Target, autophagy-related protein 101 from land plants (Embryophyta): MNCEVCQLKELVLETIEIREVLRCILHTIVFHRALGLVRPKDVDCELFEITYVQCGDAELEKKIEEKIDQFISWIEKHPNRKCQVSLSFYEVKNKQPTWFSNKIERLYWEQWFINLHVLTSKTHGKSHHSKGHVKSGENAVEESSSRRATLEASLREVLFQIIKFVNDKKDHIPPIPNSEIISFPYEITIPSSSDSSFGWHTDVLKRMLQTGHPTMLS

Starting minibinder, 67 residues: MIRRIVRRIIFRFIFRILLRIFLPIYDEMIESGDSRGDLREFLQIFKEFLNILFIREFNLDDDDDDD

Computed backbone of the complex, before any changes:
Amino acid sequence: MNCEVCQLKELVLETIEIREVLRCILHTIVFHRALGLVRPKDVDCELFEITYVQCGDAELEKKIEEKIDQFISWIEKHPNRKCQVSLSFYEVKNKQPTWFSNKIERLYWEQWFINLHVLTSKTHGKSHHSKGHVKSGENAVEESSSRRATLEASLREVLFQIIKFVNDKKDHIPPIPNSEIISFPYEITIPSSSDSSFGWHTDVLKRMLQTGHPTMLS
Amino acid sequence: MIRRIVRRIIFRFIFRILLRIFLPIYDEMIESGDSRGDLREFLQIFKEFLNILFIREFNLDDDDDDD
Repeated sequence: MNCEVCQLKELVLETIEIREVLRCILHTIVFHRALGLVRPKDVDCELFEITYVQCGDAELEKKIEEKIDQFISWIEKHPNRKCQVSLSFYEVKNKQPTWFSNKIERLYWEQWFINLHVLTSKTHGKSHHSKGHVKSGENAVEESSSRRATLEASLREVLFQIIKFVNDKKDHIPPIPNSEIISFPYEITIPSSSDSSFGWHTDVLKRMLQTGHPTMLS
Repeated sequence: MIRRIVRRIIFRFIFRILLRIFLPIYDEMIESGDSRGDLREFLQIFKEFLNILFIREFNLDDDDDDD
């Protein structure tokens, strides 16, 4: 079947918020799309008034944390950037071996794009503080609280996008492989546009999605 | 707004009650050796209840504060 693609609403956030935002989004997608025979687990966010459910699988948790660590490391080198994290689901097909090879092929059937605009806090390094001085520091405190509240509202909208998409789009989902703890193989991709060695993986994924979707928008 | 805060408190309360009902039943099904198909169906039912609950929680404030 064709690969379905979901572009999630862009989130504007600071580096300290990245970990919880990505945990919330990635675990929610995997729970609703690839829940296998595991014991579900609820999680309360520390920064937001949001509770979500995850699959409760230790290997999934480890993979997500590793990818978040890699993403945060990448962000520290590329401040003030719009970027994407993607989560893709695929199935593995063994092509019949030929004389020269035994090929394994990934057939992607769904891809999620988590769009982030990461703001860098400038507490030192003092690049520049061009200032028409704002009258009082209390406007800065209120703006910070308002920004966090705006982010929380946007995150709730993203969670709604996820749940609505998984409820509305089901016809492309392949049969569940036998005996899976997480029902489908998945791949989390971190930005690598500045590093050419990682960019080929992203380009390969995009190319496979484009060749496989004559009418992916139904 | 106070209505929004109360709704979130009620949501978390209902959510926790749902887990308190679901998880012991699931654990009992595992212990009694239920088939993988029955376990998978039960988890699907749990997922559907969560979808209803989360849709109501996340969508209720399309109306800003007409309330």

The target site spans a loop (Ala34 to Pro40), strands bearing Asp42, Asp44, Thr51 and Val53, and a helical surface that includes Phe31, His32, Arg156, Leu159, Phe160, Ile163 and Asn167. Binder positions 8 to 27 lie in its first helix, mainly facing the strands and loop, while positions 36 to 62 lie in its second, which runs from the loop to the helical surface. Nothing here rests on measurement: all structures and effects are predicted.

Each variant makes substitutions in the incumbent, the best binder so far.

What happens on changing arginine 16 to methionine, lysine 47 to valine and phenylalanine 54 to valine?

Prediction: The variant is predicted to bind far worse. The starting side chains form a salt bridge to target Asp44, a hydrogen bond to the target His32 backbone and contacts with target Val53 and Ile163, respectively. The variant cannot be placed reliably, so which loss matters is unknown.

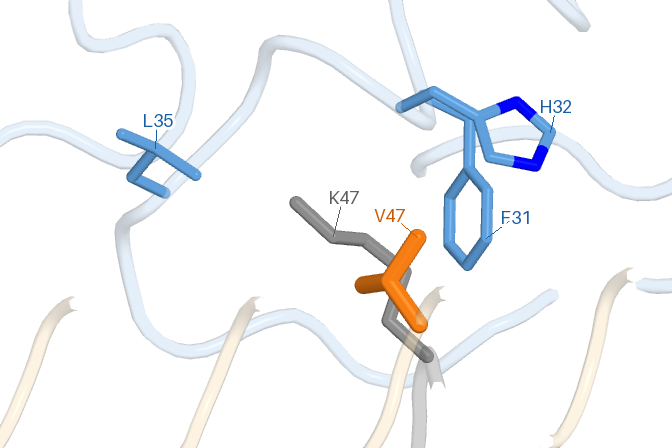
Lysine 47 to valine, with the old side chain gray, the new one orange and target Phe31, His32 and Leu35 blue. Throughout, dashed lines are the polar contacts of just the one model drawn; the description keeps to bonds found in a majority of the models.

How does the starting design respond to aspartate 27 to leucine, glutamate 48 to arginine and asparagine 51 to leucine?

Prediction: The combination is computed to be highly unfavorable, with no dependable bound structure. Binder Asp27 originally pairs with target Arg39, Asn51 hydrogen-bonds to target His32 and Asn167, and Glu48 has no lasting partner. Leucine can supply neither polar interaction, a plausible cause.

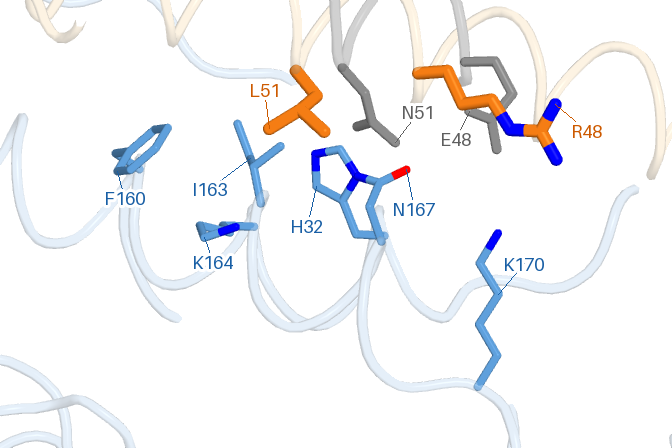
Asparagine 51 to leucine and glutamate 48 to arginine, with target His32, Ile163 and Asn167.

What follows from arginine 12 to lysine, phenylalanine 15 to arginine and asparagine 51 to aspartate?

Prediction: This variant outperforms the start in silico and becomes the incumbent. Binder Lys12 keeps the salt bridge to target Asp44 but drops the hydrogen bond to Thr51. Binder Arg15 forms a salt bridge with target Asp42, where phenylalanine only rested. Binder Asp51 retains the hydrogen bonds to target His32 and Asn167 and also lies against Ile163. Better charge matching may help, though no substitution is tested alone.

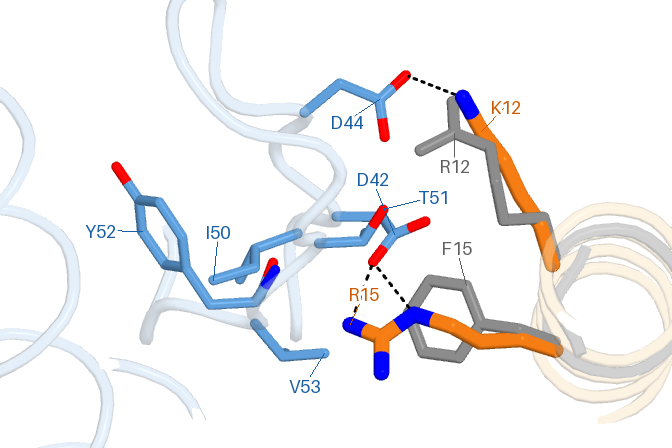
Phenylalanine 15 to arginine and arginine 12 to lysine, with target Asp42, Asp44 and Thr51.

What is the effect of leucine 23 to isoleucine, arginine 36 to lysine and phenylalanine 58 to asparagine?

Prediction: The variant underperforms in silico. Binder Ile23 keeps target Pro40 but loses Arg39, while binder Lys36 trades a backbone hydrogen bond for a salt bridge at target Glu180. The ring at 58 covered target Arg156, Glu157 and Phe160, whereas asparagine only grazes Arg156, a likely cost.

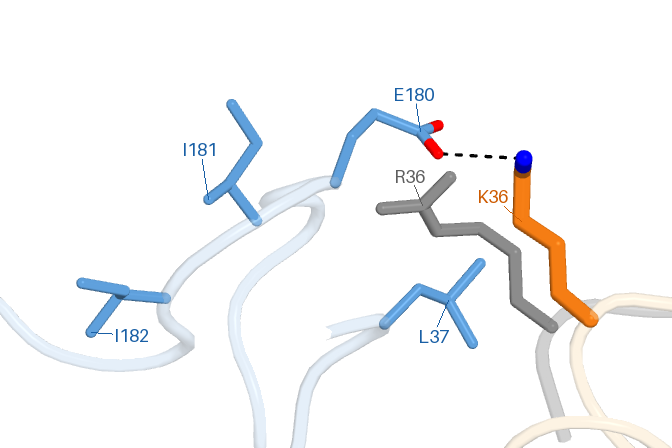
Arginine 36 to lysine, with target Leu37 and Glu180.

How do arginine 40 to isoleucine, phenylalanine 58 to tyrosine and aspartate 62 to lysine fare?

Prediction: They are predicted to be advantageous, and all three enter the incumbent. Binder Tyr58 preserves the ring's contacts with target Arg156, Glu157 and Phe160. Position 40 still only brushes the target, and 62 has no stable partner, so the contacts leave the gain unexplained.

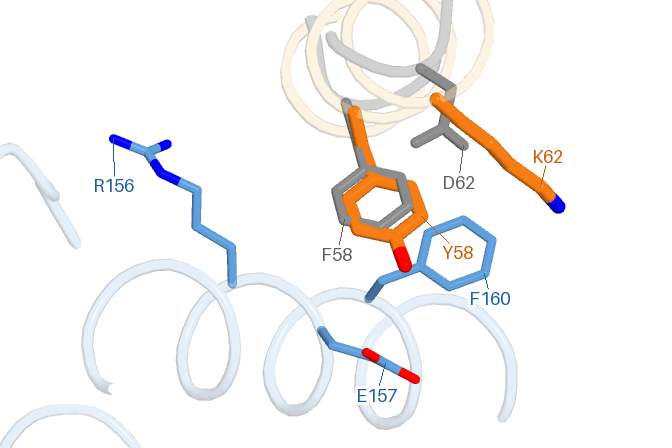
Phenylalanine 58 to tyrosine and aspartate 62 to lysine, with target Arg156, Glu157 and Phe160.

What comes of leucine 39 to isoleucine, lysine 47 to arginine and phenylalanine 54 to methionine?

Prediction: This variant is predicted to bind worse. Position 39 still meets target Leu37, but binder Arg47 keeps only target Phe31, losing His32 and the hydrogen bond to the Ala34 backbone. Binder Phe54 spans target Arg156, Leu159, Phe160 and Ile163, while methionine reaches only Ile163. Either loss could be responsible.

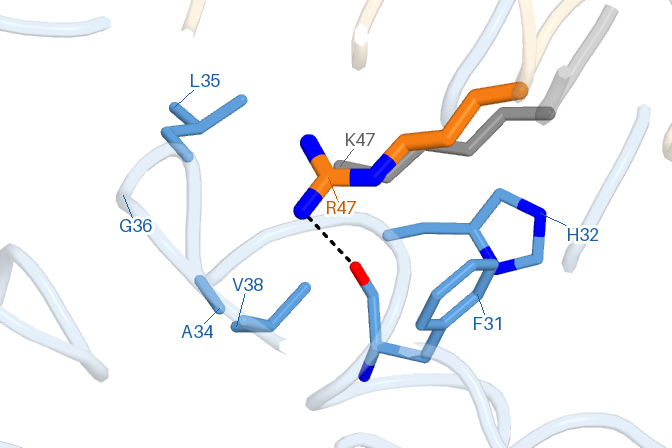
Lysine 47 to arginine, with target Phe31, His32 and Ala34.

What about arginine 15 to isoleucine, leucine 23 to isoleucine and isoleucine 40 to tyrosine?

Prediction: The set is predicted to be tolerated, about level with the incumbent, which stays. Position 15 gives up its salt bridge to target Asp42. Meanwhile, binder Ile23 adds contact with target Arg39, and binder Tyr40 settles against target Leu35 and Ile176. Gains and losses may cancel.

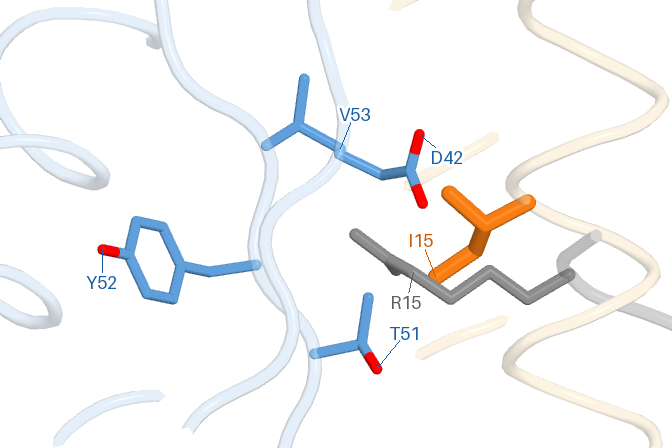
Arginine 15 to isoleucine, with target Asp42, Thr51 and Val53.

Where do arginine 8 to alanine, leucine 39 to tyrosine and leucine 43 to glutamine lead?

Prediction: The result is computed to be unfavorable. Alanine removes a like charge near target Arg156, but also the contact with it. Binder Tyr39 gains a hydrogen bond to the target Val38 backbone, while binder Gln43 loses leucine's hold on target Pro40. Lost packing may outweigh the new bond.

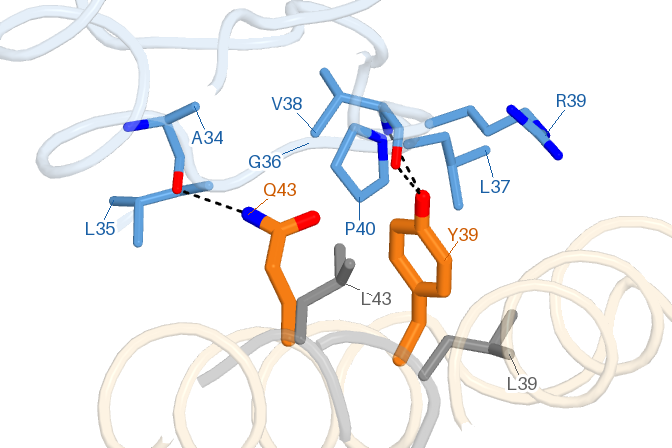
Leucine 43 to glutamine and leucine 39 to tyrosine, with target Leu37, Val38 and Pro40.

How does a variant with tyrosine 26 to phenylalanine, leucine 39 to valine and phenylalanine 54 to glutamate compare?

Prediction: It underperforms in silico. Without its hydroxyl, position 26 loses the hydrogen bond to the target Val38 backbone and meets Arg39 instead. Binder Val39 still touches target Leu37. Binder Glu54 retains only target Ile163, and its charge probably suits this largely nonpolar patch poorly.

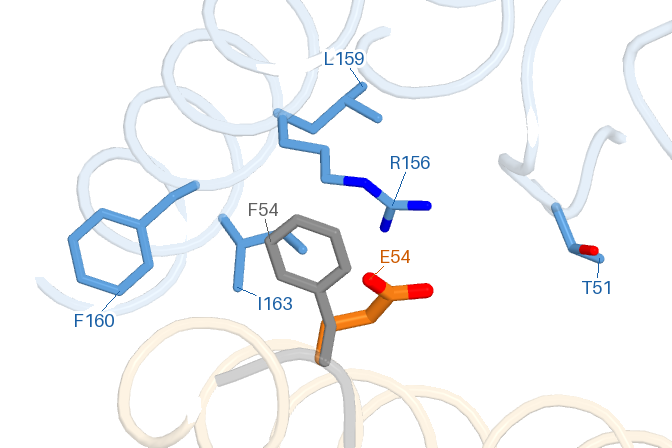
Phenylalanine 54 to glutamate, with target Arg156, Leu159, Phe160 and Ile163.

What results from arginine 16 to lysine, phenylalanine 54 to leucine and tyrosine 58 to threonine?

Prediction: These substitutions are predicted to be severely damaging, and the binder's placement becomes uncertain. Binder Arg16 only skims target Asp44 in the incumbent, so removing both rings from around target Arg156 and Phe160 is the likelier cause.

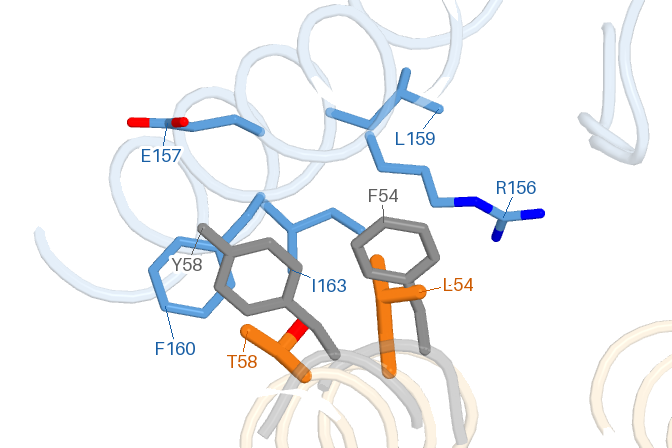
Phenylalanine 54 to leucine and tyrosine 58 to threonine, overlaid on the earlier design's pose beside target Arg156, Phe160 and Ile163.

What happens with isoleucine 9 to lysine, arginine 36 to lysine and phenylalanine 54 to aspartate?

Prediction: The variant is predicted to bind worse. Binder Lys9 comes just within reach of target Glu49, and binder Lys36 adds a hydrogen bond to the target Asn178 backbone. These apparently fail to offset binder Asp54 keeping only target Ile163, or binder Arg15 losing its salt bridge.

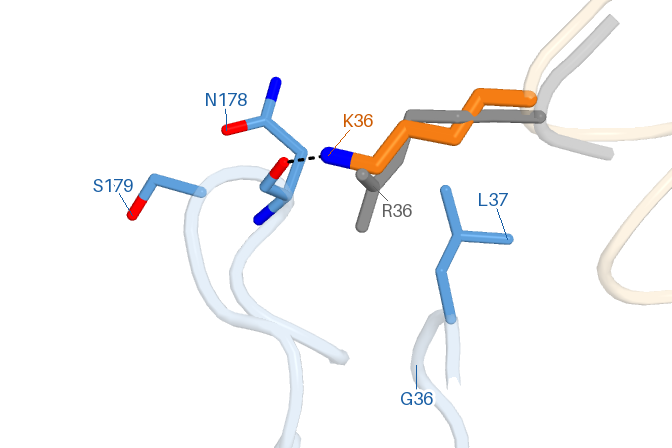
Arginine 36 to lysine, with target Leu37 and Asn178.

How does the incumbent respond to arginine 8 to serine, arginine 15 to leucine and isoleucine 55 to tyrosine?

Prediction: The change is computed to be strongly unfavorable and yields no trustworthy complex. In the incumbent, the arginines meet target Arg156 and Asp42, respectively, and binder Ile55 fits against target Phe160 and Ile163. Tyrosine may be too bulky there, but this is conjecture.

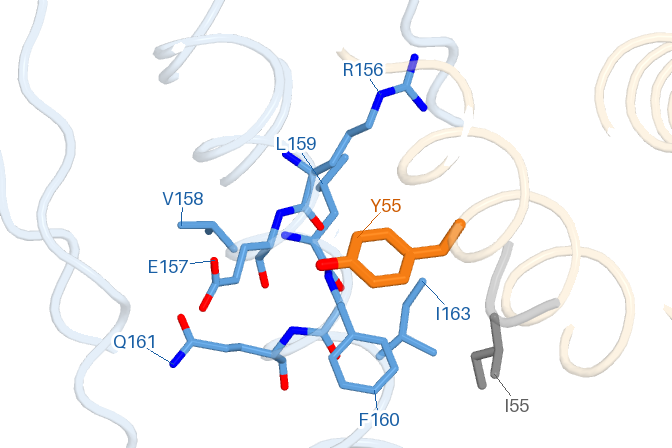
Isoleucine 55 to tyrosine, overlaid on the earlier design's pose beside target Phe160 and Ile163.

What follows from arginine 15 to phenylalanine, isoleucine 40 to glutamate and isoleucine 55 to tryptophan?

Prediction: This variant underperforms by a wide margin in silico. Position 15 loses its salt bridge to target Asp42, and 40 remains peripheral. Binder Trp55 touches target Phe160 but no longer Ile163. Since an earlier variant tolerates losing that bridge, suspicion falls on bulk at 55, although the new charge at 40 may contribute.

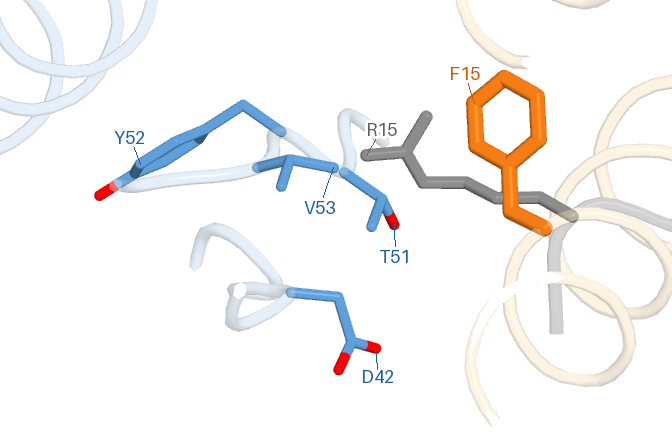
Arginine 15 to phenylalanine, with target Asp42, Thr51 and Val53.

What is the effect of arginine 8 to glutamine, leucine 39 to valine and glutamate 57 to aspartate?

Prediction: Together they are predicted to be damaging. Binder Val39 keeps target Leu37, and position 57 stays at the fringe of target Arg156. Binder Gln8 only grazes that arginine and binder Phe54 loses it, so reduced packing may outweigh any relief of charge repulsion.

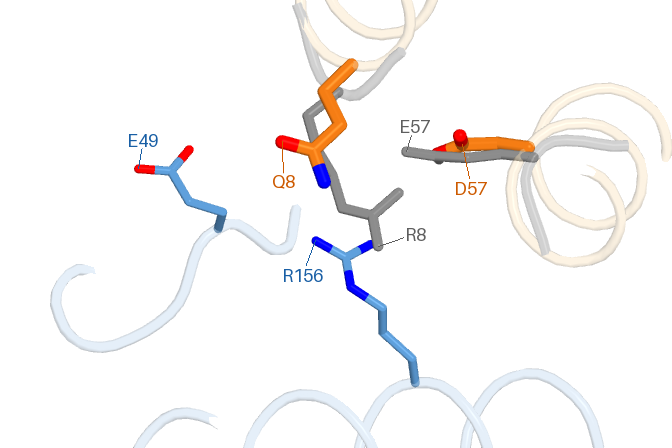
Arginine 8 to glutamine and glutamate 57 to aspartate, with target Glu49 and Arg156.

How do arginine 36 to tryptophan, aspartate 51 to leucine and phenylalanine 54 to leucine fare?

Prediction: The variant is predicted to bind worse. Binder Trp36 still rests on target Leu37. Binder Leu51 touches target His32 and Asn167 without the former hydrogen bonds, and binder Leu54 reaches only target Ile163. Hydrophobicity alone seems insufficient on this surface.

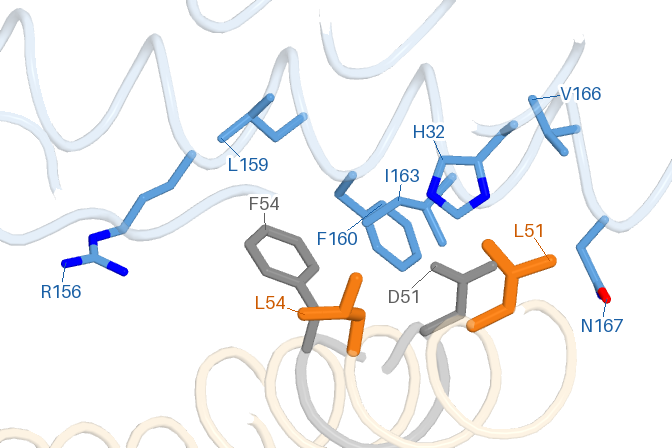
Aspartate 51 to leucine and phenylalanine 54 to leucine, with target His32, Phe160, Ile163 and Asn167.

What comes of leucine 23 to methionine, tyrosine 26 to valine and lysine 47 to histidine?

Prediction: The set is computed to be unfavorable. Binder Met23 adds contact with target Arg39, but hydrogen bonds to the target backbone disappear, from position 26 to Val38 and from 47 to Phe31 and Ala34. The shorter side chains probably cannot supply them.

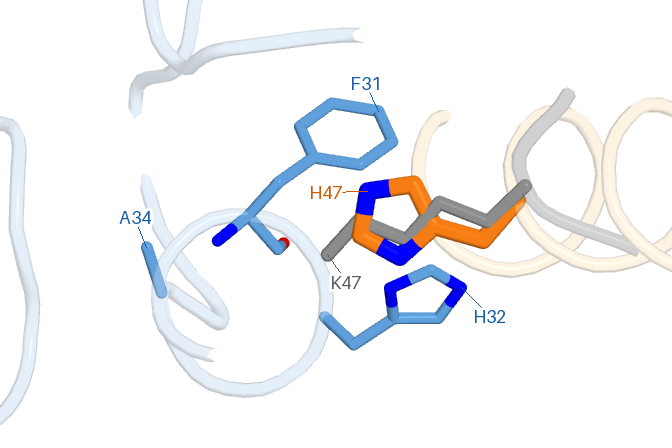
Lysine 47 to histidine, with target Phe31, His32 and Ala34.

Where do lysine 12 to glutamate, arginine 36 to tryptophan and leucine 43 to valine lead?

Prediction: The variant underperforms in silico. Binder Glu12 hydrogen-bonds to target Thr51 but brings negative charge close to Asp42 and Asp44, and binder Val43 loses target Pro40. Repulsion and lost packing may outweigh the added contacts of binder Trp36 with target Ser179 and Glu180.

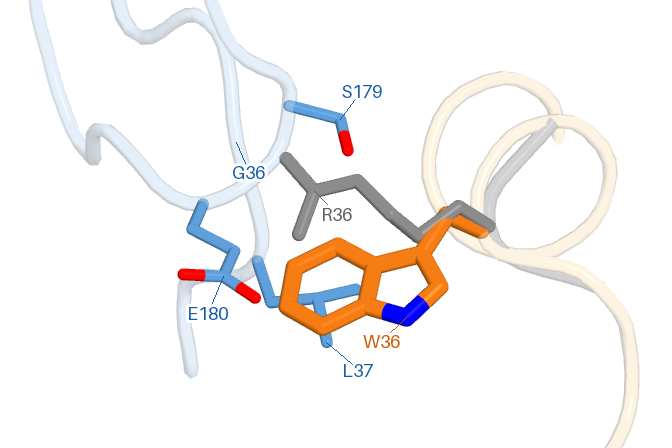
Arginine 36 to tryptophan, with target Leu37, Ser179 and Glu180.

The best design overall is the fifth variant: MIRRIVRRIIFKFIRRILLRIFLPIYDEMIESGDSRGDLIEFLQIFKEFLDILFIREYNLDKDDDDD

It carries arginine 12 to lysine, phenylalanine 15 to arginine, arginine 40 to isoleucine, asparagine 51 to aspartate, phenylalanine 58 to tyrosine and aspartate 62 to lysine. It is predicted to bind far better than the start, with a confidently modelled interface.

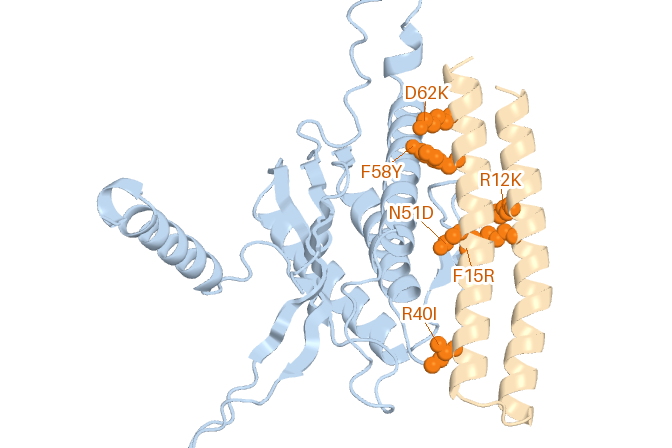
The whole final complex, with the target pale blue, the binder pale orange and side chains that differ from the start as orange spheres.

Because substitutions always come in groups, the target's preferences are inferences. Against the target helix bearing Arg156, Phe160 and Ile163, the predictions favor aromatic rings at binder positions 54 and 58, with a compact isoleucine at 55. They also favor hydrogen bonds from binder Asp51 to target His32 and Asn167, and from binder Lys47 and Tyr26 to the target backbone. Binder Leu39 and Leu43 supply nonpolar cover for target Leu37 and Pro40, and binder Asp27 pairs with target Arg39. Positive side chains at 12 and 15 suit the target's acidic strand surface, although the salt bridge from 15 appears dispensable when other contacts grow.

The predictions disfavor replacing the rings at 54 or 58 with nonaromatic side chains, putting large rings at 55 or leucine at 51, and bringing negative charge to 12. Shortening binder Arg8 also appears only in variants that underperform, despite its like-charged neighbor on the target.